# A minibinder on the hydrophobic face of a WYL domain

The surface this binder covers, on a WYL domain-containing protein from Spirosoma, is largely hydrophobic. Phenylalanines from a helix lie beside a strand rich in aromatic side chains, with leucines and a few charged residues nearby. The binder, 64 residues long, meets it mainly with helices 1 and 4.

The target sequence: MMENSTLQKSLFFTIESAILDQRVIQINVQGAWRTLEPYQLGLSRQGSRKLTLYGYCRDRACVSRTNSRWQFFEIDQISRIELTTYSFLPHVSYSEQADLLHPVFFWVPTSVKACK

The starting binder: PPSVAEQLLRRLIELNAERNPEQGRRVAAAHRREGGEEAFRESLAIYRSHYPEMVDFVERMFGN

Backbone model:
Amino acid sequence: MMENSTLQKSLFFTIESAILDQRVIQINVQGAWRTLEPYQLGLSRQGSRKLTLYGYCRDRACVSRTNSRWQFFEIDQISRIELTTYSFLPHVSYSEQADLLHPVFFWVPTSVKACK
Amino acid sequence: PPSVAEQLLRRLIELNAERNPEQGRRVAAAHRREGGEEAFRESLAIYRSHYPEMVDFVERMFGN
Repeated sequence: MMENSTLQKSLFFTIESAILDQRVIQINVQGAWRTLEPYQLGLSRQGSRKLTLYGYCRDRACVSRTNSRWQFFEIDQISRIELTTYSFLPHVSYSEQADLLHPVFFWVPTSVKACK
Repeated sequence: PPSVAEQLLRRLIELNAERNPEQGRRVAAAHRREGGEEAFRESLAIYRSHYPEMVDFVERMFGN
């Protein structure tokens, strides 16, 4: 329990860094590695309101049930995270106005001129 | 030294103020009226009213 809490905090800050720096990450979810562009971290809008990562999955095998590479990952399902050295620019299909999570703690902005 | 929860709340309020111009103006006004810690306390009160779920989550997850 305390190790799970420590992992959750570590994931929170690592994902924050990746979102704000627009870095590609790799996450292990239920034993499967996924390569992800992380866009938003926040609480799910429905259900138990779990801490949830919204991102764009780069793996060819990551097509969701909706035929979309945009995917949600509950943080408690992530067993490992690795930052990569690769960066990304926001996809044209990304919109921070979509209200996908509420509240949203960290997000990639849609304006390239708002980058610092 | 500020707690982890306090440090995170400062950062989250700063980021959220960019997204919500009305709340951002209120935070900026608090900073012009008050110095450091007082401005933060006022900003936190604003966000406790506006985004209680954000504040509650941080305090639950990272608070002592």

None of these binders has been made or assayed, so every structure and outcome here is computed. Each mutant is built from, and compared with, the best design so far, called the parent. Replacements are always in the binder.

## Helix 1 and the aromatic strand

What does Leu12Phe + Asn16His + Tyr47Phe do? It gives a better predicted binder, which becomes the parent. In helix 1, the new phenylalanine keeps target Phe105 and Phe106 and adds target Phe12. Where asparagine only grazed target Trp107, His16 lies against that ring and Phe105 and hydrogen-bonds to the backbone of target Val104 and Phe105. Position 47 stays clear of the target. The histidine plausibly contributes, though it is not tested alone.

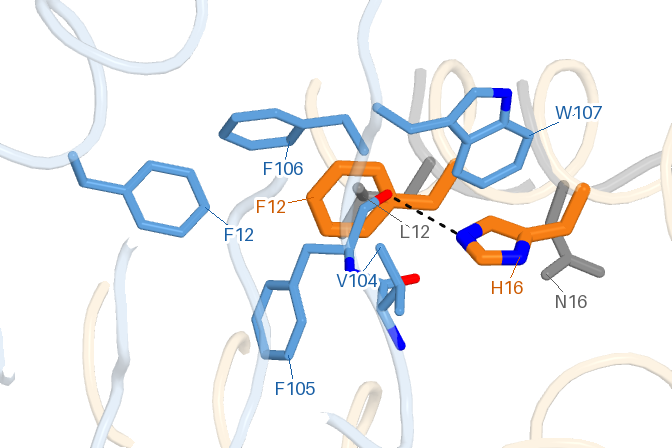
Leu12Phe and Asn16His near target Phe12 and Val104 to Trp107, with old side chains gray, new ones orange and target residues blue. Only one of the repeated predictions is pictured each time, with dashes for its possible hydrogen bonds; the discussion ignores those that don't recur across predictions.

How about Phe12Leu + Leu15Arg + Met61Phe? Predicted binding is much stronger, and this is the new parent. Leu12 gives up target Phe12, Arg15 trades target Phe106 for Leu20 while keeping Trp107, and Phe61 in helix 4 inherits methionine's contacts with target Gln8 and Lys9. These modest shifts do not explain so large a gain.

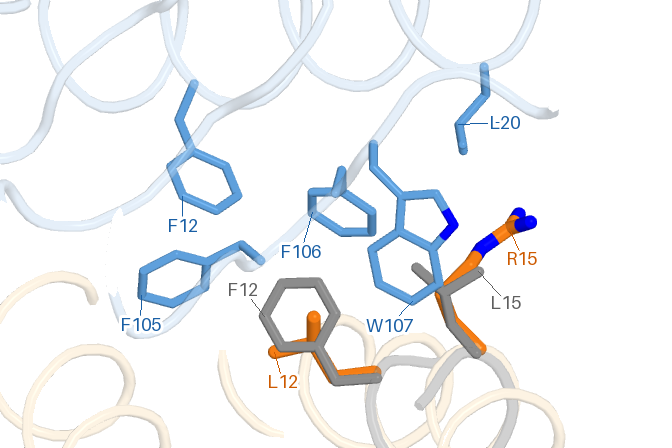
Leu15Arg and Phe12Leu beside target Leu20, Phe105, Phe106 and Trp107.

What happens with Arg11Lys + Arg19Pro + Phe57Ile? Computed binding drops sharply, and no reliable binding mode emerges. In the parent, Arg11 forms a salt bridge with target Glu16, Arg19 rests on target Trp107, and Phe57 covers target Leu43, Leu51 and Phe105. Lysine has less reach, proline disrupts helices and isoleucine is smaller than phenylalanine, so any could be responsible.

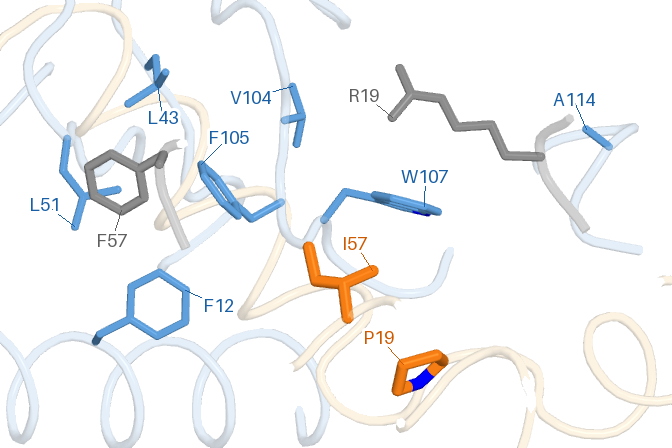
Phe57Ile and Arg19Pro, laid onto the parent's pose, near target Leu43, Leu51, Phe105 and Trp107.

And Arg15Leu + Tyr51Trp? This mutant outperforms in silico and takes over as parent. Leu15 keeps target Leu20 and exchanges Trp107 for Phe106, while Arg19 gains a hydrogen bond to the target's Trp107 backbone. In a binder loop, Trp51 reaches target His102 and Pro103, where tyrosine had no lasting contact. Both replacements may help bury nonpolar surface.

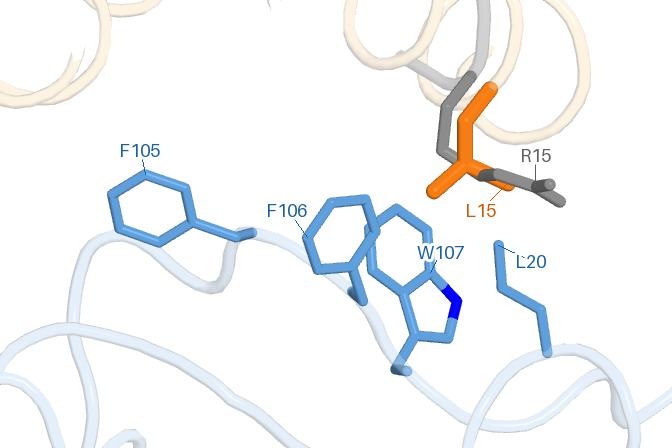
Arg15Leu among target Leu20, Phe105, Phe106 and Trp107.

## The target's helix and the edges of the site

How does Leu8Met + Phe61Met fare? It is predicted to destabilize the complex severely. Yet Met8, in helix 1, adds target Phe13 to leucine's contact with Phe12, and Met61 adds target Phe12 while keeping Gln8 and Lys9. The contacts offer no explanation for the loss.

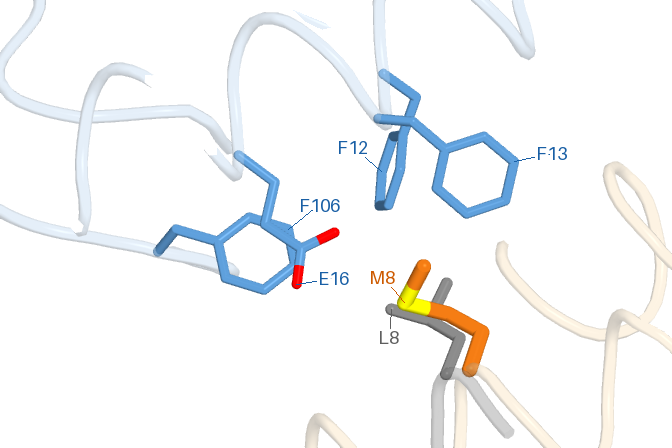
Leu8Met beside target Phe12, Phe13, Glu16 and Phe106.

What comes of Arg11Leu + Arg19Ala? A far poorer predicted binder, with no convincing position on the target. Leucine cannot form the salt bridge to target Glu16. Alanine has neither arginine's length to cover target Trp107 and Pro109 nor its side-chain hydrogen-bond donors. Either loss could matter.

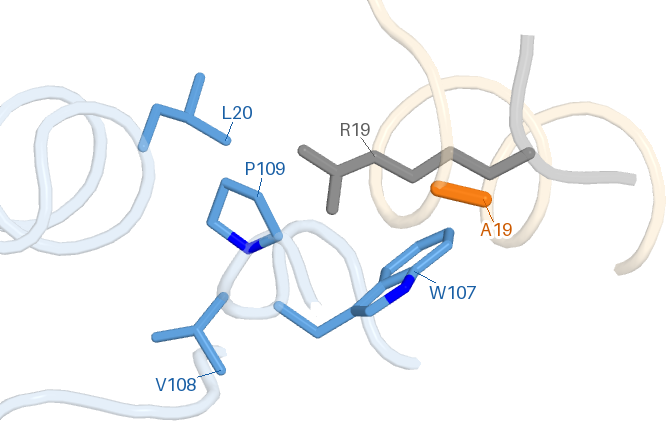
Arg19Ala, placed on the parent's pose, near target Trp107, Val108 and Pro109.

Where does Leu15Arg + His50Tyr + Glu53Ala lead? Computed binding goes down. Arg15 swaps target Phe106 for Trp107 and hydrogen-bonds to its backbone, while Arg19 loses that bond, so the arginines may compete. In helix 4, Ala53 gives up glutamate's salt bridge with target Arg49, another possible cost. Position 50 has no stable target contact either way.

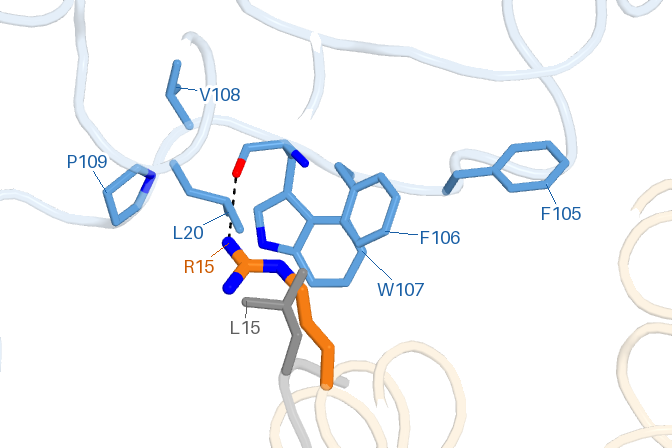
Leu15Arg beside target Leu20, Phe106 and Trp107.

## Helix 4 and the helix 1 contacts alongside it

What is the effect of Asn20Ile + Phe57Tyr + Phe61Asn? Predicted binding is weaker. Tyr57 keeps phenylalanine's partners and adds target Phe12, but brings a hydroxyl into hydrophobic surroundings. Asn61 only brushes target Lys9, where phenylalanine covered both Gln8 and Lys9, and Ile20 loses a faint touch on target Trp107. Thinner packing at position 61 is one plausible cause.

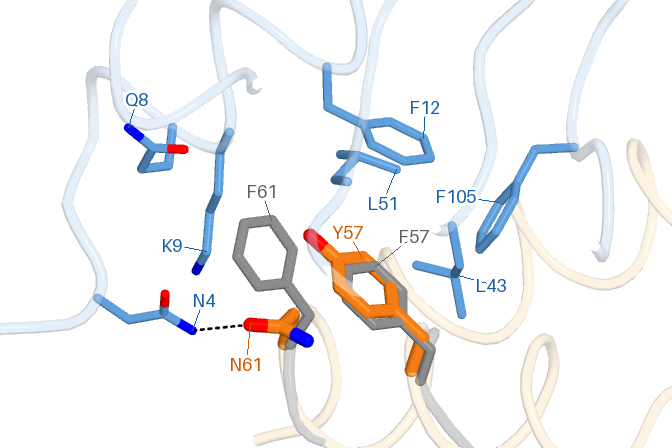
Phe57Tyr and Phe61Asn near target Gln8, Lys9, Phe12, Leu43, Leu51 and Phe105.

And Val4Ile + Arg19Leu + Phe57Tyr? It underperforms badly in silico, finding no dependable pose. The valine lay against target Phe13, and isoleucine is only a little larger. Tyr57 allowed a pose in the previous mutant, so suspicion leans toward Leu19, which cannot hydrogen-bond to the target's Trp107 backbone as arginine does.

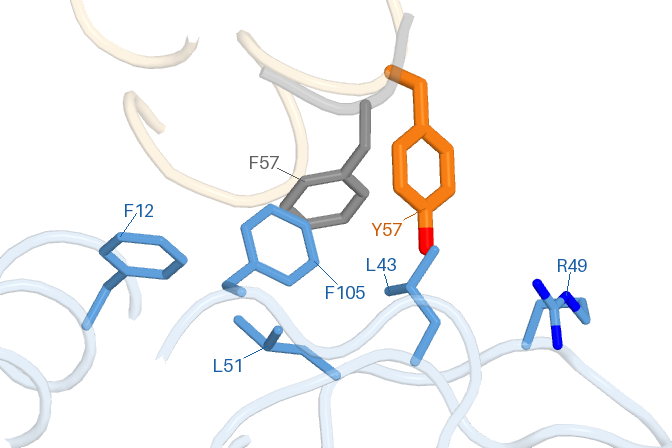
Phe57Tyr, overlaid on the parent's pose, among target Phe12, Leu43, Leu51 and Phe105.

How does the complex take Leu8Ile + Arg11Ile + Leu15Ile? Computed binding falls steeply, and the binder's placement becomes uncertain. The salt bridge to target Glu16 is no longer possible. The leucines that met target Phe12, Leu20 and Phe106 become beta-branched residues, which suit a helix less well and may fit differently.

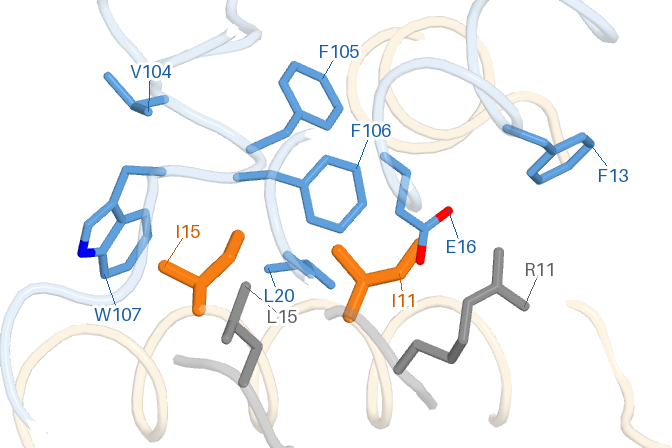
Leu15Ile and Arg11Ile, laid onto the parent's pose, near target Glu16, Leu20 and Phe106.

What about Leu8Met + Gln23Leu + Phe61Met? This combination is predicted to stabilize the complex and becomes the parent. As before, Met8 gains target Phe13 and Met61 gains target Phe12, while binder Val4 loses Phe13. Only Gln23Leu separates this mutant from the methionine pair that fared so poorly, yet position 23, in helix 2, has no steady target contact. Leucine might support the binder's own fold, but the interface does not explain the reversal.

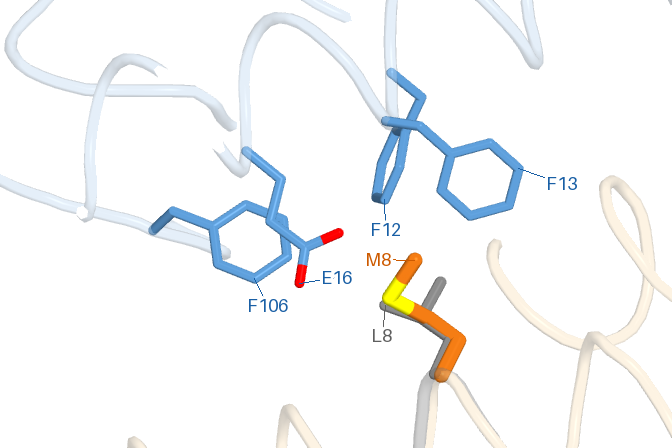
Leu8Met with target Phe12, Phe13, Glu16 and Phe106.

## The middle of helix 1 and its neighbors

What follows from Leu12Ile + Leu15Met + Glu53Asp? Predicted binding is far weaker. Ile12 keeps target Phe106 but loses Phe105, Met15 adds target Trp107, and Asp53 preserves the salt bridge to target Arg49. Binder His16 and Arg19 each lose a hydrogen bond to the target backbone, although Arg19 finds target Glu96. Helix 1 may sit less snugly along the strand.

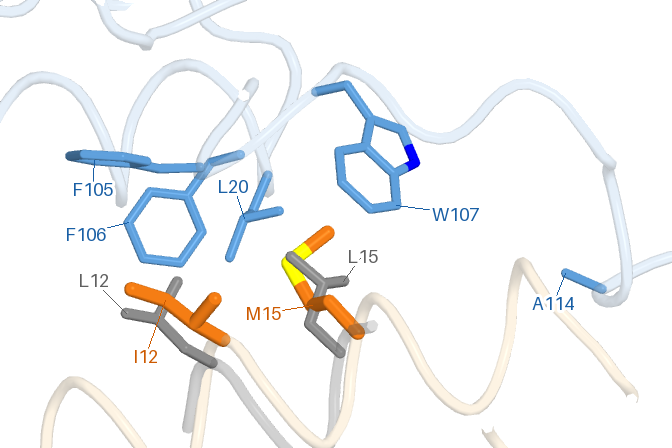
Leu15Met and Leu12Ile against target Leu20, Phe105, Phe106 and Trp107.

How does Leu15Arg + Ala29Glu + Phe47Leu compare? It is a much poorer predicted binder. Arg15 again leaves target Phe106 and takes the Trp107 backbone bond, while Arg19 loses both that bond and target Pro109. Positions 29 and 47 lie off the interface but could affect the fold. Since Arg15 also featured in an earlier large gain, its effect probably depends on its neighbors.

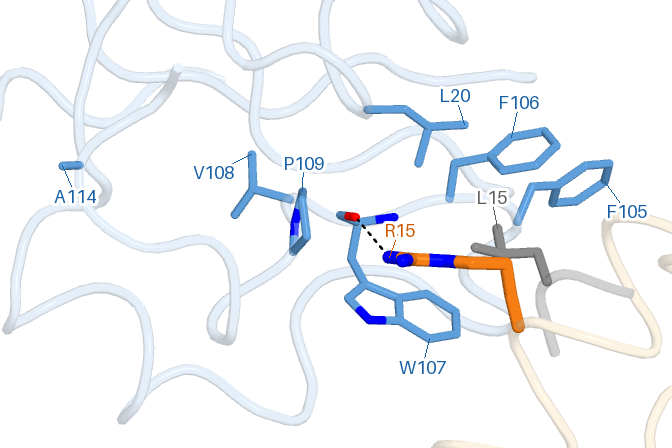
Leu15Arg near target Leu20, Phe106, Trp107 and Pro109.

What does Met8Ile + Leu12Ile + Glu53Lys bring? Computed binding declines. Both isoleucines retain their positions' aromatic partners, though binder His16 again loses its bond to the target's Phe105 backbone. Lys53 puts a positive charge beside target Arg49 in place of a salt bridge, so repulsion is a likely contributor.

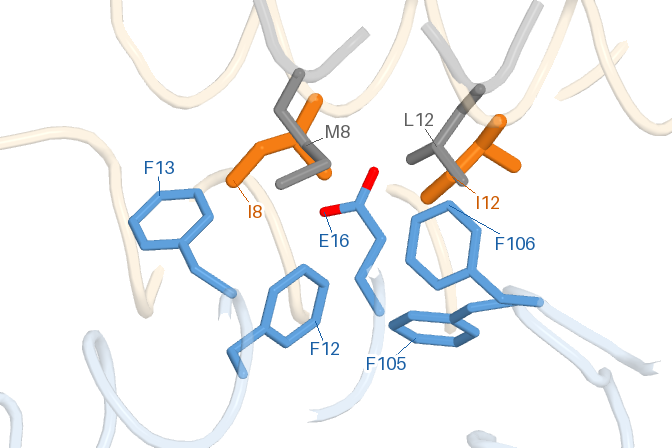
Met8Ile and Leu12Ile beside target Phe12, Phe13, Phe105 and Phe106.

And Arg11Lys + Leu12Lys + Arg19His? The mutant underperforms heavily in silico, without a credible docked structure. It shortens the side chains that reached target Glu16 and Trp107, and introduces a charge where leucine met target Phe105 and Phe106. Burying lysine against those rings would probably be costly.

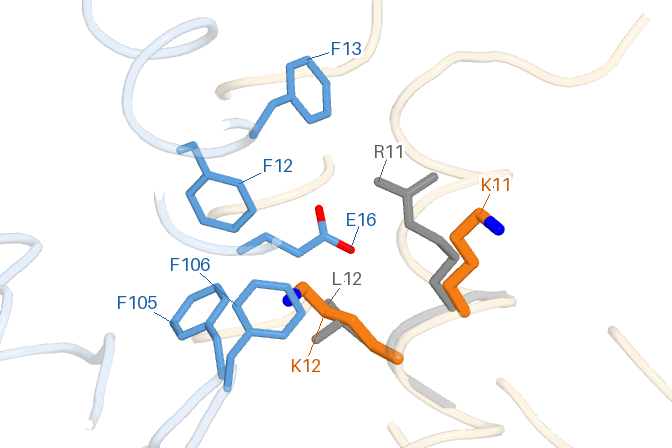
Leu12Lys and Arg11Lys, placed on the parent's pose, near target Glu16, Phe105 and Phe106.

What results from Leu12Ala + Met54Gln + Phe62Tyr? It is predicted to destabilize the complex greatly, leaving no trustworthy pose even with both helix 1 arginines intact. Alanine shrinks the contact available to target Phe105 and Phe106. Helix 4 turns more polar where Met54 covered target Pro103 and Phe105, and where Phe62 covered target Lys9, Phe12 and Phe13. Together these probably erode the hydrophobic center.

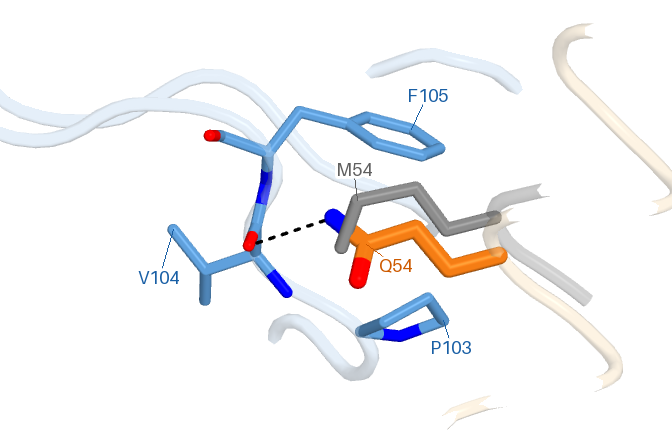
Met54Gln beside target Pro103, Val104 and Phe105.

How does Arg11Lys + Leu12Asn + Val58Ile turn out? Predicted binding is much weaker, and the binding mode is unresolved. Lysine replaces the arginine paired with target Glu16, and polar asparagine replaces the leucine against target Phe105 and Phe106. Val58 in helix 4 only skimmed target Phe105, so the helix 1 replacements seem the likelier causes.

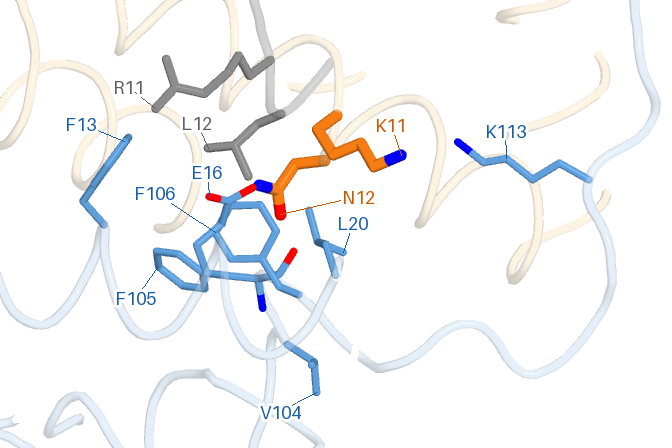
Leu12Asn and Arg11Lys, overlaid on the parent's pose, near target Glu16, Phe105 and Phe106.

## The whole interface

The best design is the parent produced by Leu8Met + Gln23Leu + Phe61Met. It differs from the start by Leu8Met + Asn16His + Gln23Leu + Tyr47Phe + Tyr51Trp, and is a far better predicted binder, with a confidently modelled interface.

Its sequence: PPSVAEQMLRRLIELHAERNPELGRRVAAAHRREGGEEAFRESLAIFRSHWPEMVDFVERMFGN

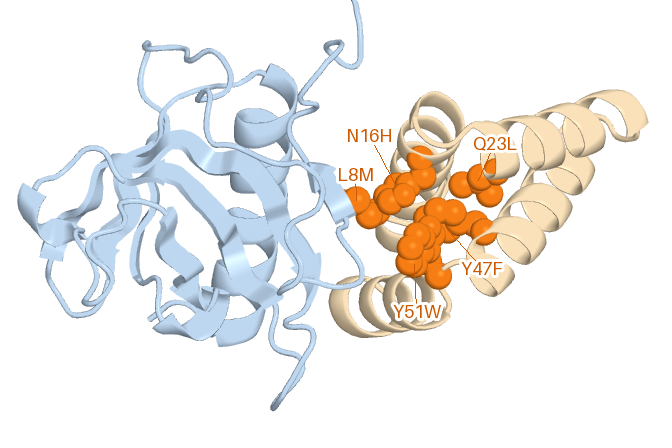
The final complex, with the target pale blue, the binder pale orange and side chains that differ from the start as orange spheres.

The predictions favor a hydrophobic center. Binder Met8, Met61 and Phe62 cover the target's helix around Phe12, while binder Leu12, Leu15, Met54 and Phe57 cover target Phe105, Phe106 and nearby leucines. Binder Trp51 extends that cover to target His102 and Pro103. The methionines at 8 and 61 are favored only alongside Leu23.

Around this center, the predictions favor well-placed polar partners: binder Arg11 for target Glu16, an acid at 53 for target Arg49, and His16 and Arg19 for the backbone of target Val104, Phe105 and Trp107. Every mutant that replaces Arg11 or Arg19 loses a reliable pose, though none changes either alone.

With the same caveat about combined replacements, the predictions argue against small, polar or beta-branched residues at binder position 12, added polarity on helix 4's hydrophobic face, and a positive charge at 53. Once Trp51 is present, they also favor leucine over arginine at 15.